Editing a Minibinder Against Histidyl-tRNA Synthetase

The target was histidyl-tRNA synthetase from Bacteroidota.

Target sequence: MSEYRLLSLEELQEMEKEFVNYLVVNGIAAEDWERMKNEEPTKAERLIELFSDMVFETIMRNVQYLEYREKKEIITFQCLEDKLVLVGMKADGDSDADFTSQEYIKKAMVSPPDGLKVYTSEKKYQKKREIEIFEMTQRGCIISEGNMFKTLCLALE

Starting binder: KKSGLEKLLIRRSLRRKQTEEERKAFRENVIDKPKEKEKSLKGPNGWALVAEALEEEDKYQERLLQ

Folding the sequences together gives this model.
């Protein structure tokens, strides 16, 4: 059973070079793999499962920032070793703000919004860090470069 | 460095549509925490910096698709 999720066939094809290398490191030649897919499908699936978990773990290990956007709130996260640091920005509930709309953002450059609040918080990981980051991306967070996090931190100084 | 496939996986395959129940649970368990600091974002200069950061993140996400 995978810790993260299985790569789709399309995703595996995109990572064919990496998957072949994984097989070789585990003592499986390319011709053995073709045989295994046909003759030992359960074993083949287990190898795909292990490879998939390695791929997602590697990606999540390198994640430093996440971002979550809603119409009236943007929340950014710095993914530290033992905790998440949150820095968010929220519009008033009565506002017509839409941080998910490029049209709104451009209009707001001409007529800047009032009543925006910036805040910080923290959350310790409750699971393995990489699993928790993965779950956050499944729930709507994107992996970000951290520009918004740093900008909002400056606003709190 | 990330490969082209890793970039695509980060952006495309990790996103999925949430149910309303999942969205509410995510807010309660992750987002709606006691705040340590809170300040009003000051003036048009504050928004300009935020808008620039939003544009830079959008450019980053676009580059991940190449």
């Amino acid at each position: 059973m995978s810790e993260y999720r299985l790569l789709s066939l399309e995703e595996l094809q995109e990572m064919e070079k990496e998957f072949v290398n994984y097989l070789v490191v585990n003592g499986i030649a390319a011709e053995d793999w073709e045989r295994m897919k046909n003759e030992e499908p359960t074993k083949a699936e287990r190898l795909i499962e292990l490879f998939s978990d390695m791929v997602f773990e590697t990606i999540m290990r390198n994640v430093q920032y996440l971002e979550y956007r809603e119409k009236k709130e943007i929340i950014t996260f710095q993914c530290l070793e033992d905790k998440l640091v949150l820095v968010g920005m929220k519009a008033d509930g009565d506002s017509d703000a839409d941080f998910t709309s490029q049209e709104y953002i451009k209009k707001a450059m001409v007529s800047p919004p009032d009543g925006l609040k910036v805040y910080t918080s923290e959350k310790k990981y409750q699971k393995k860090r990489e699993i928790e980051i993965f779950e956050m991306t499944q729930r709507g967070c994107i992996i970000s470069e951290g520009n918004m996090f740093k900008t909002l931190c400056l606003a709190l100084e | 460095k990330k490969s082209g496939l890793e970039k695509l996986l980060i952006r495309r395959s990790l996103r999925r549509k949430q149910t309303e129940e999942e969205r509410k649970a995510f807010r309660e368990n992750v987002i709606d925490k006691p705040k340590e600091k809170e300040k009003s974002l000051k003036g048009p200069n504050g928004w300009a910096l935020v808008a620039e950061a939003l544009e830079e993140e959008d450019k980053y996400q676009e580059r991940l698709l190449q």

All structures and binding effects here were computed, and only experiments could confirm them.

Ile31→Leu + Glu36→Phe gave a better predicted binder than the starting design. Leu31 lay against the target's Tyr68 and Ile75, as isoleucine had. Glu36 had sat near the target's like-charged Glu122, whereas Phe36 kept the backbone hydrogen bond to Thr120 and rested against Thr120, Ser121 and Glu122. Relief of that repulsion may have helped, though the edits were not separated. This candidate became the reference, the design to beat.

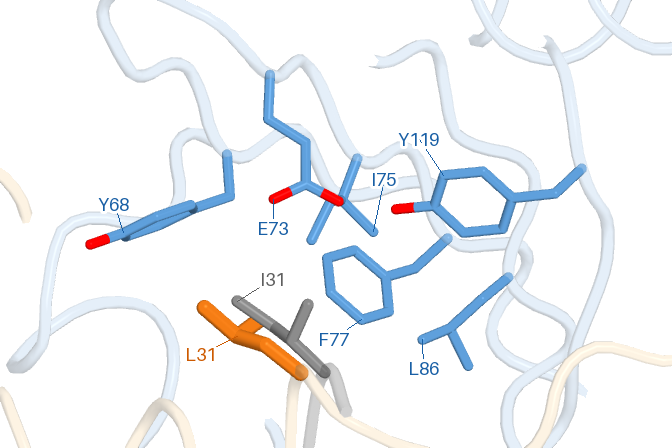
Ile31→Leu near the target's Tyr68 and Ile75, with the old side chain gray, the new one orange and target residues blue. The close-ups each come from a single predicted structure, whose polar contacts are dashed; the discussion ignores those that don't recur across predictions.

With Leu9→Tyr + Arg12→Tyr + Phe26→Gln, the candidate was a far better predicted binder and became the reference. The pose shifted. Arg12 gave up a salt bridge to the target's Glu11, and Tyr12 settled against Phe56, Met60, Thr137 and Ile143, hydrogen bonding to Arg5 and the Ile143 backbone. Position 9 moved from the target's Phe56 and Ile59 to Ile143, while Gln26 retained only Tyr68. Covering a largely nonpolar patch with Tyr12 plausibly contributed, but no edit could take sole credit.

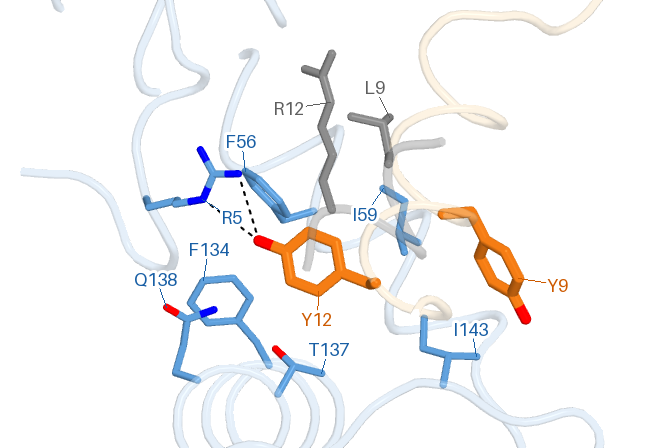
Arg12→Tyr and Leu9→Tyr near the target's Arg5, Phe56 and Ile143, with the old binder laid onto the new pose.

Tyr12→His + Phe36→Ile made a comparable predicted binder, so the reference stayed. His12 covered the same target patch but lost the hydrogen bond to Arg5, suggesting that bond was dispensable. Phe36, which by now lay against the target's Leu86, Tyr119 and Ser121, gave way to an isoleucine running along Thr120 to Glu122.

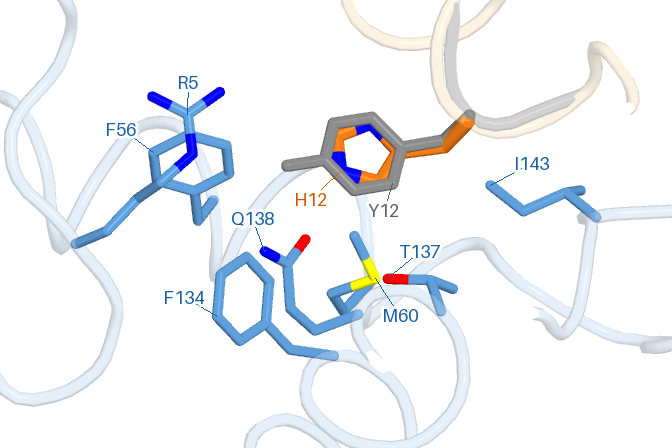
Tyr12→His among the target's Arg5, Phe56, Met60 and Ile143.

Leu5→Ile left predicted binding about the same and was not kept. On the binder's first helix, isoleucine reached the target's Met15 and Val55 as well as Ile59, which leucine already touched. Either aliphatic shape seemed to suit this greasy surface.

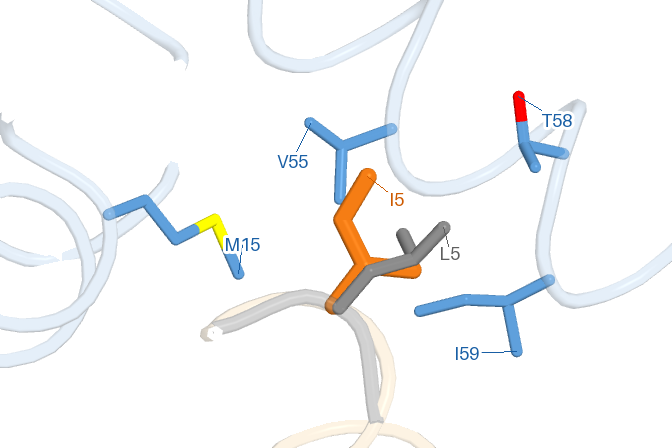
Leu5→Ile beside the target's Met15, Val55 and Ile59.

A poorer predicted binder came from Lys7→Ala + Glu22→Asp. Alanine gave up a faint contact with the target's Glu14. The shorter Asp22 still met the target's Arg139 and added Gly140, but the binder's Asn29 lost its hydrogen bond to Arg139. Disturbance around that arginine was one possible cause.

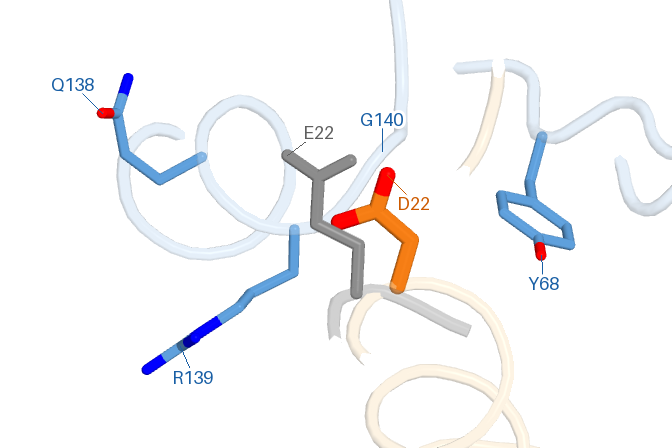
Glu22→Asp near the target's Arg139 and Gly140.

Lys39→Tyr yielded neither a better nor a poorer predicted binder, and was set aside. Both residues in this binder loop made a backbone hydrogen bond with the target's Val118 and touched Thr120 and Leu156. A backbone bond needs no particular side chain, which may explain the tolerance.

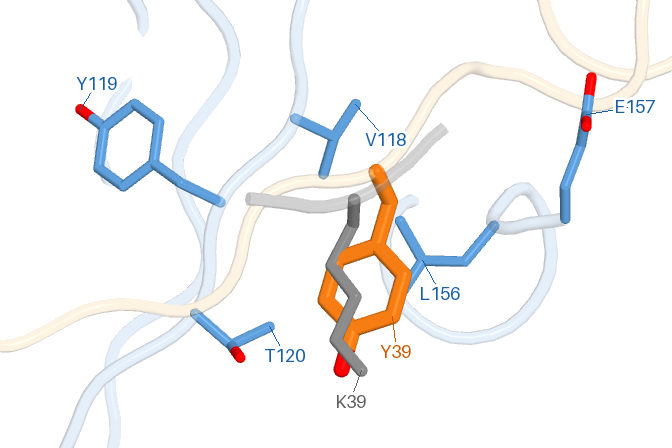
Lys39→Tyr beside the target's Val118, Thr120 and Leu156.

Gln26→Phe, restoring the original residue in the second helix, produced a better predicted binder and the new reference. Glutamine had touched only the target's Tyr68, while phenylalanine also reached Ile75, Phe77 and Cys141. A nonpolar ring apparently suited this hydrophobic patch better than an amide. The earlier triple edit had therefore probably gained despite Gln26.

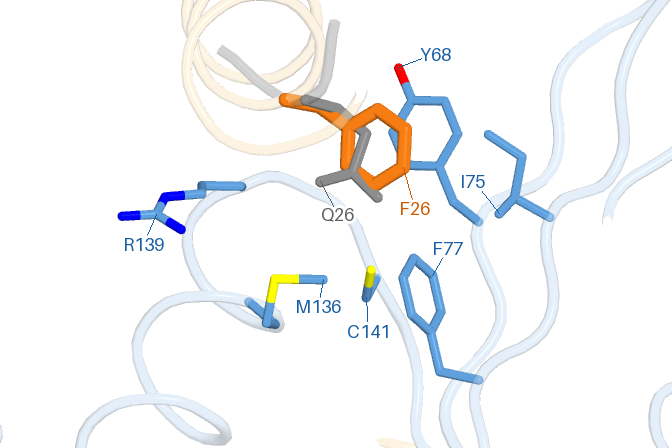
Gln26→Phe among the target's Tyr68, Ile75, Phe77 and Cys141.

The Glu56→Gln candidate was a poorer predicted binder. Both side chains, on the binder's third helix, only grazed the target's Asn147. The edit removed a negative charge, but the local contacts did not explain the decline.

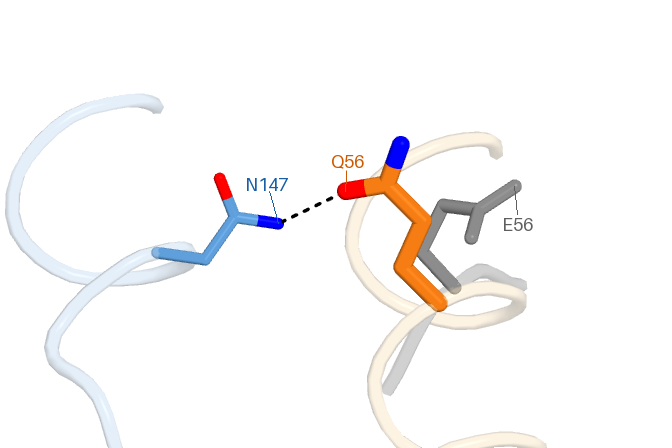
Glu56→Gln near the target's Asn147.

Lys39→Arg + Ser40→Met + Val50→Ile also made a poorer predicted binder. Arg39 kept the backbone bond to the target's Val118 and added hydrogen bonds to the Leu156 and Glu157 backbones. Ile50 met the target's Met89 and Leu152, as valine had. Met40, however, lost serine's backbone bond with Glu157 and lay against Gly115 and Lys117 instead, so the loop may have gripped the target's tail less well.

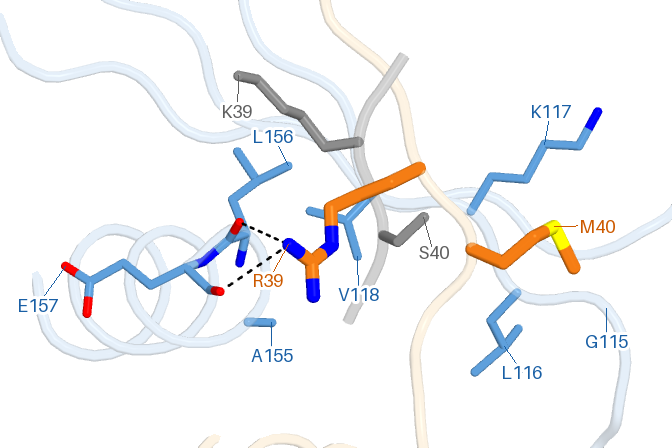
Lys39→Arg and Ser40→Met near the target's Lys117, Val118, Leu156 and Glu157.

Ser3→His + Leu41→Lys resulted in a far poorer predicted binder. Position 3 merely brushed the target's Glu18 before and after. Leu41 had nestled against the target's Val118 and Ala155, whereas lysine made only glancing contacts there. Putting a charge in place of this hydrophobic anchor was the likelier cause, although it was not tested alone.

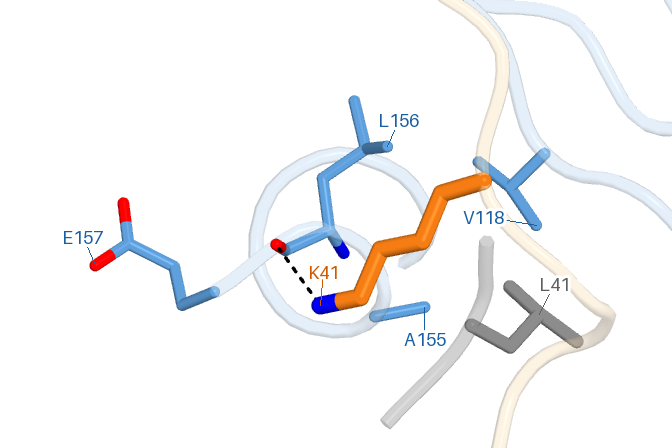
Leu41→Lys near the target's Val118 and Ala155, with the old binder laid onto the new pose.

After Tyr9→Leu + Glu55→Thr, the design was a poorer predicted binder than the reference. Leu9 touched the target's Ile143 just as tyrosine had. Glu55 had skimmed the target's Ile105, Lys106 and Met109, and the shorter threonine skimmed only Ile105. These small differences did not reveal which edit was costly.

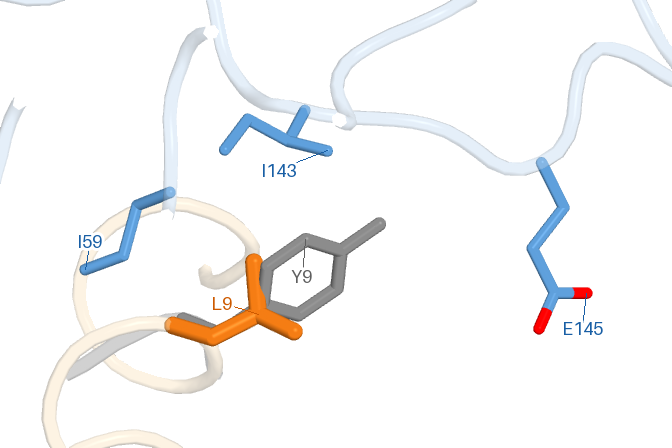
Tyr9→Leu near the target's Ile59, Ile143 and Glu145.

Phe36→Tyr + Glu38→Ala + Ser40→Val proved a far poorer predicted binder. Tyr36 left the target's Leu86 and Tyr119, touching Thr120 and Ser121, while position 38 stayed marginal. Val40, like Met40, lost the backbone bond with the target's Glu157. Since Ile36 had also left Leu86 without an overall penalty, that departure alone seemed an unlikely explanation, and several changes in one loop may have compounded.

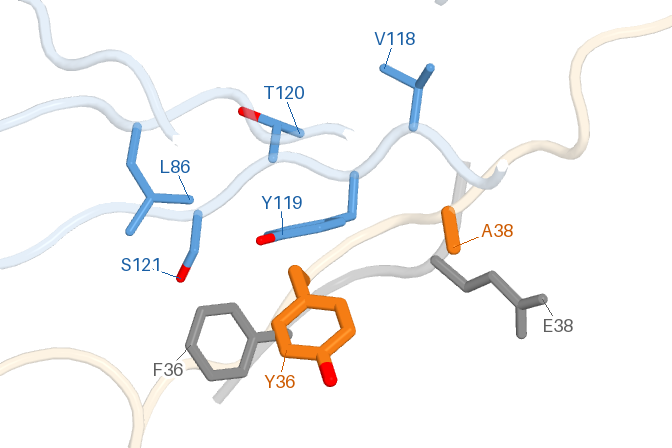
Phe36→Tyr and Glu38→Ala near the target's Leu86, Val118, Tyr119 and Ser121.

Gly46→Val was a poorer predicted binder. Valine, early in the third helix, made firmer contact with the target's Ala155 than glycine had, yet this brought no benefit. The added bulk may have been awkward so close to the target, or the backbone may have preferred glycine.

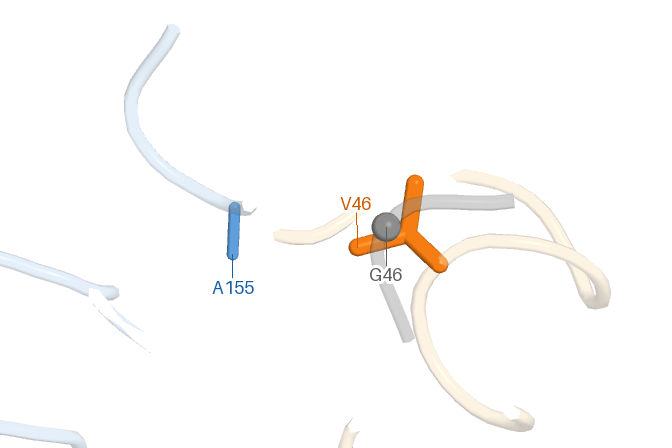
Gly46→Val beside the target's Ala155.

On its own, Glu55→Gly gave a poorer predicted binder. The light contacts with the target's Ile105, Lys106 and Met109 disappeared. Glycine and threonine both favor helices less than glutamate does, and both lack a charge to complement Lys106. Either effect could account for this result and the earlier one involving Thr55.

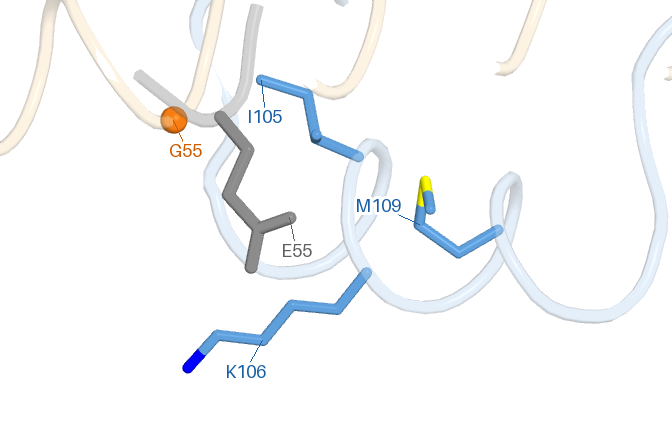
Glu55→Gly near the target's Ile105, Lys106 and Met109.

Combining Ser3→Phe + Ser40→Glu + Ala51→Leu made a far poorer predicted binder. Phe3 spread over the target's Met15, Glu18, Phe51, Met54 and Val55, and Leu51 added Ala108 to alanine's contact with Met109. Glu40, though, lost the backbone bond with the target's Glu157, perhaps repelled by its charge. The extra nonpolar contact did not rescue the candidate, and the blame could not be assigned to one edit.

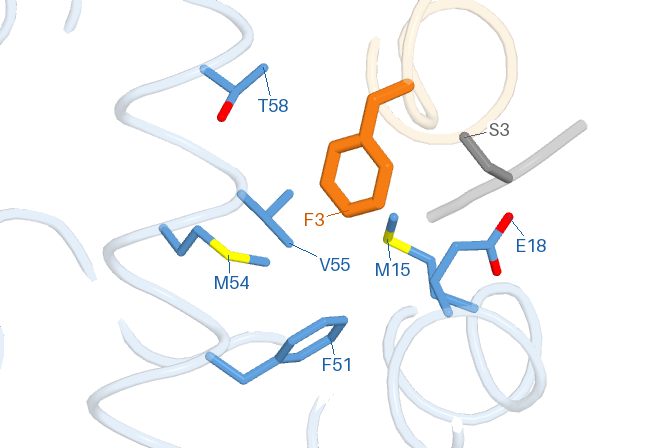
Ser3→Phe near the target's Met15, Phe51 and Val55, with the old binder laid onto the new pose.

Arg11→Lys + Gly46→Trp led to a poorer predicted binder. Lys11 preserved the salt bridge to the target's Glu11 but lost arginine's snug fit against it. Trp46 reached the target's Leu116 instead of Ala155. Together with the valine result, this hinted that position 46 preferred glycine, though the lysine may have contributed.

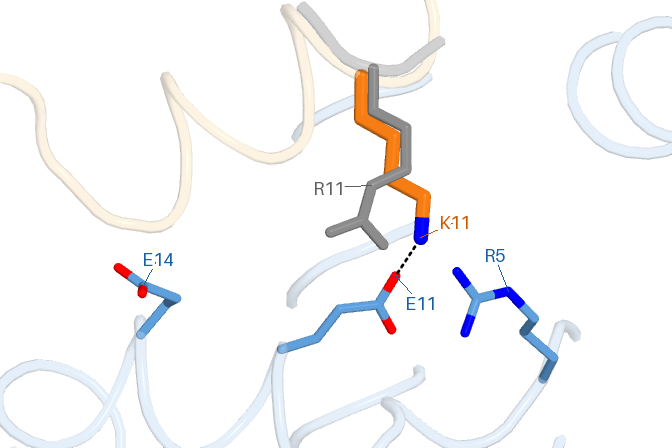
Arg11→Lys near the target's Arg5, Glu11 and Glu14.

The best design was the reference established by Gln26→Phe. It carried Leu9→Tyr + Arg12→Tyr + Ile31→Leu + Glu36→Phe and was a far better predicted binder than the start, with a confidently modelled interface.

Final binder: KKSGLEKLYIRYSLRRKQTEEERKAFRENVLDKPKFKEKSLKGPNGWALVAEALEEEDKYQERLLQ

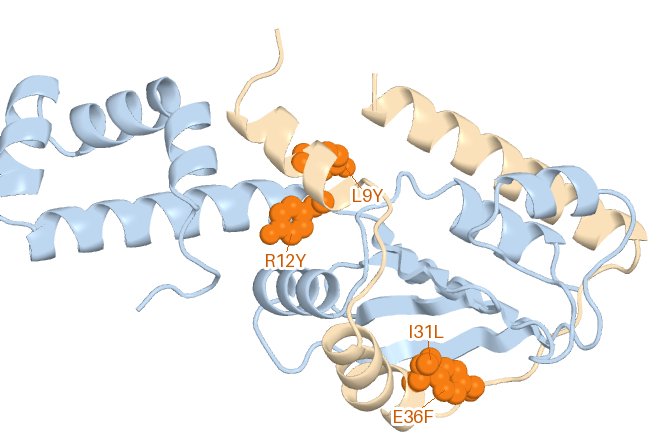
The final complex, with the target pale blue, the binder pale orange and side chains that differ from the start as orange spheres.

Against this target, the predictions favored hydrophobic anchors spread along the binder. In the first helix, that meant leucine or isoleucine at position 5 and a ring at 12, facing the target's Phe56, Met60 and Ile143. The clearest single preference was phenylalanine over glutamine at 26, against the target's Tyr68, Ile75 and Phe77. In the third helix, Trp47, Val50 and Leu54 gathered around the target's Met89, though their importance was not isolated.

In the long loop, the predictions favored a nonpolar residue at 36, leucine at 41 and backbone hydrogen bonds to the target's Val118, Thr120 and Glu157. Position 39 accepted lysine or tyrosine, but every candidate replacing Ser40, always alongside other edits, lost its Glu157 bond and fared worse. The predictions also argued against charge at 41, bulk at 46 and replacing Glu55 or Glu56, even though those glutamates made little contact with the target.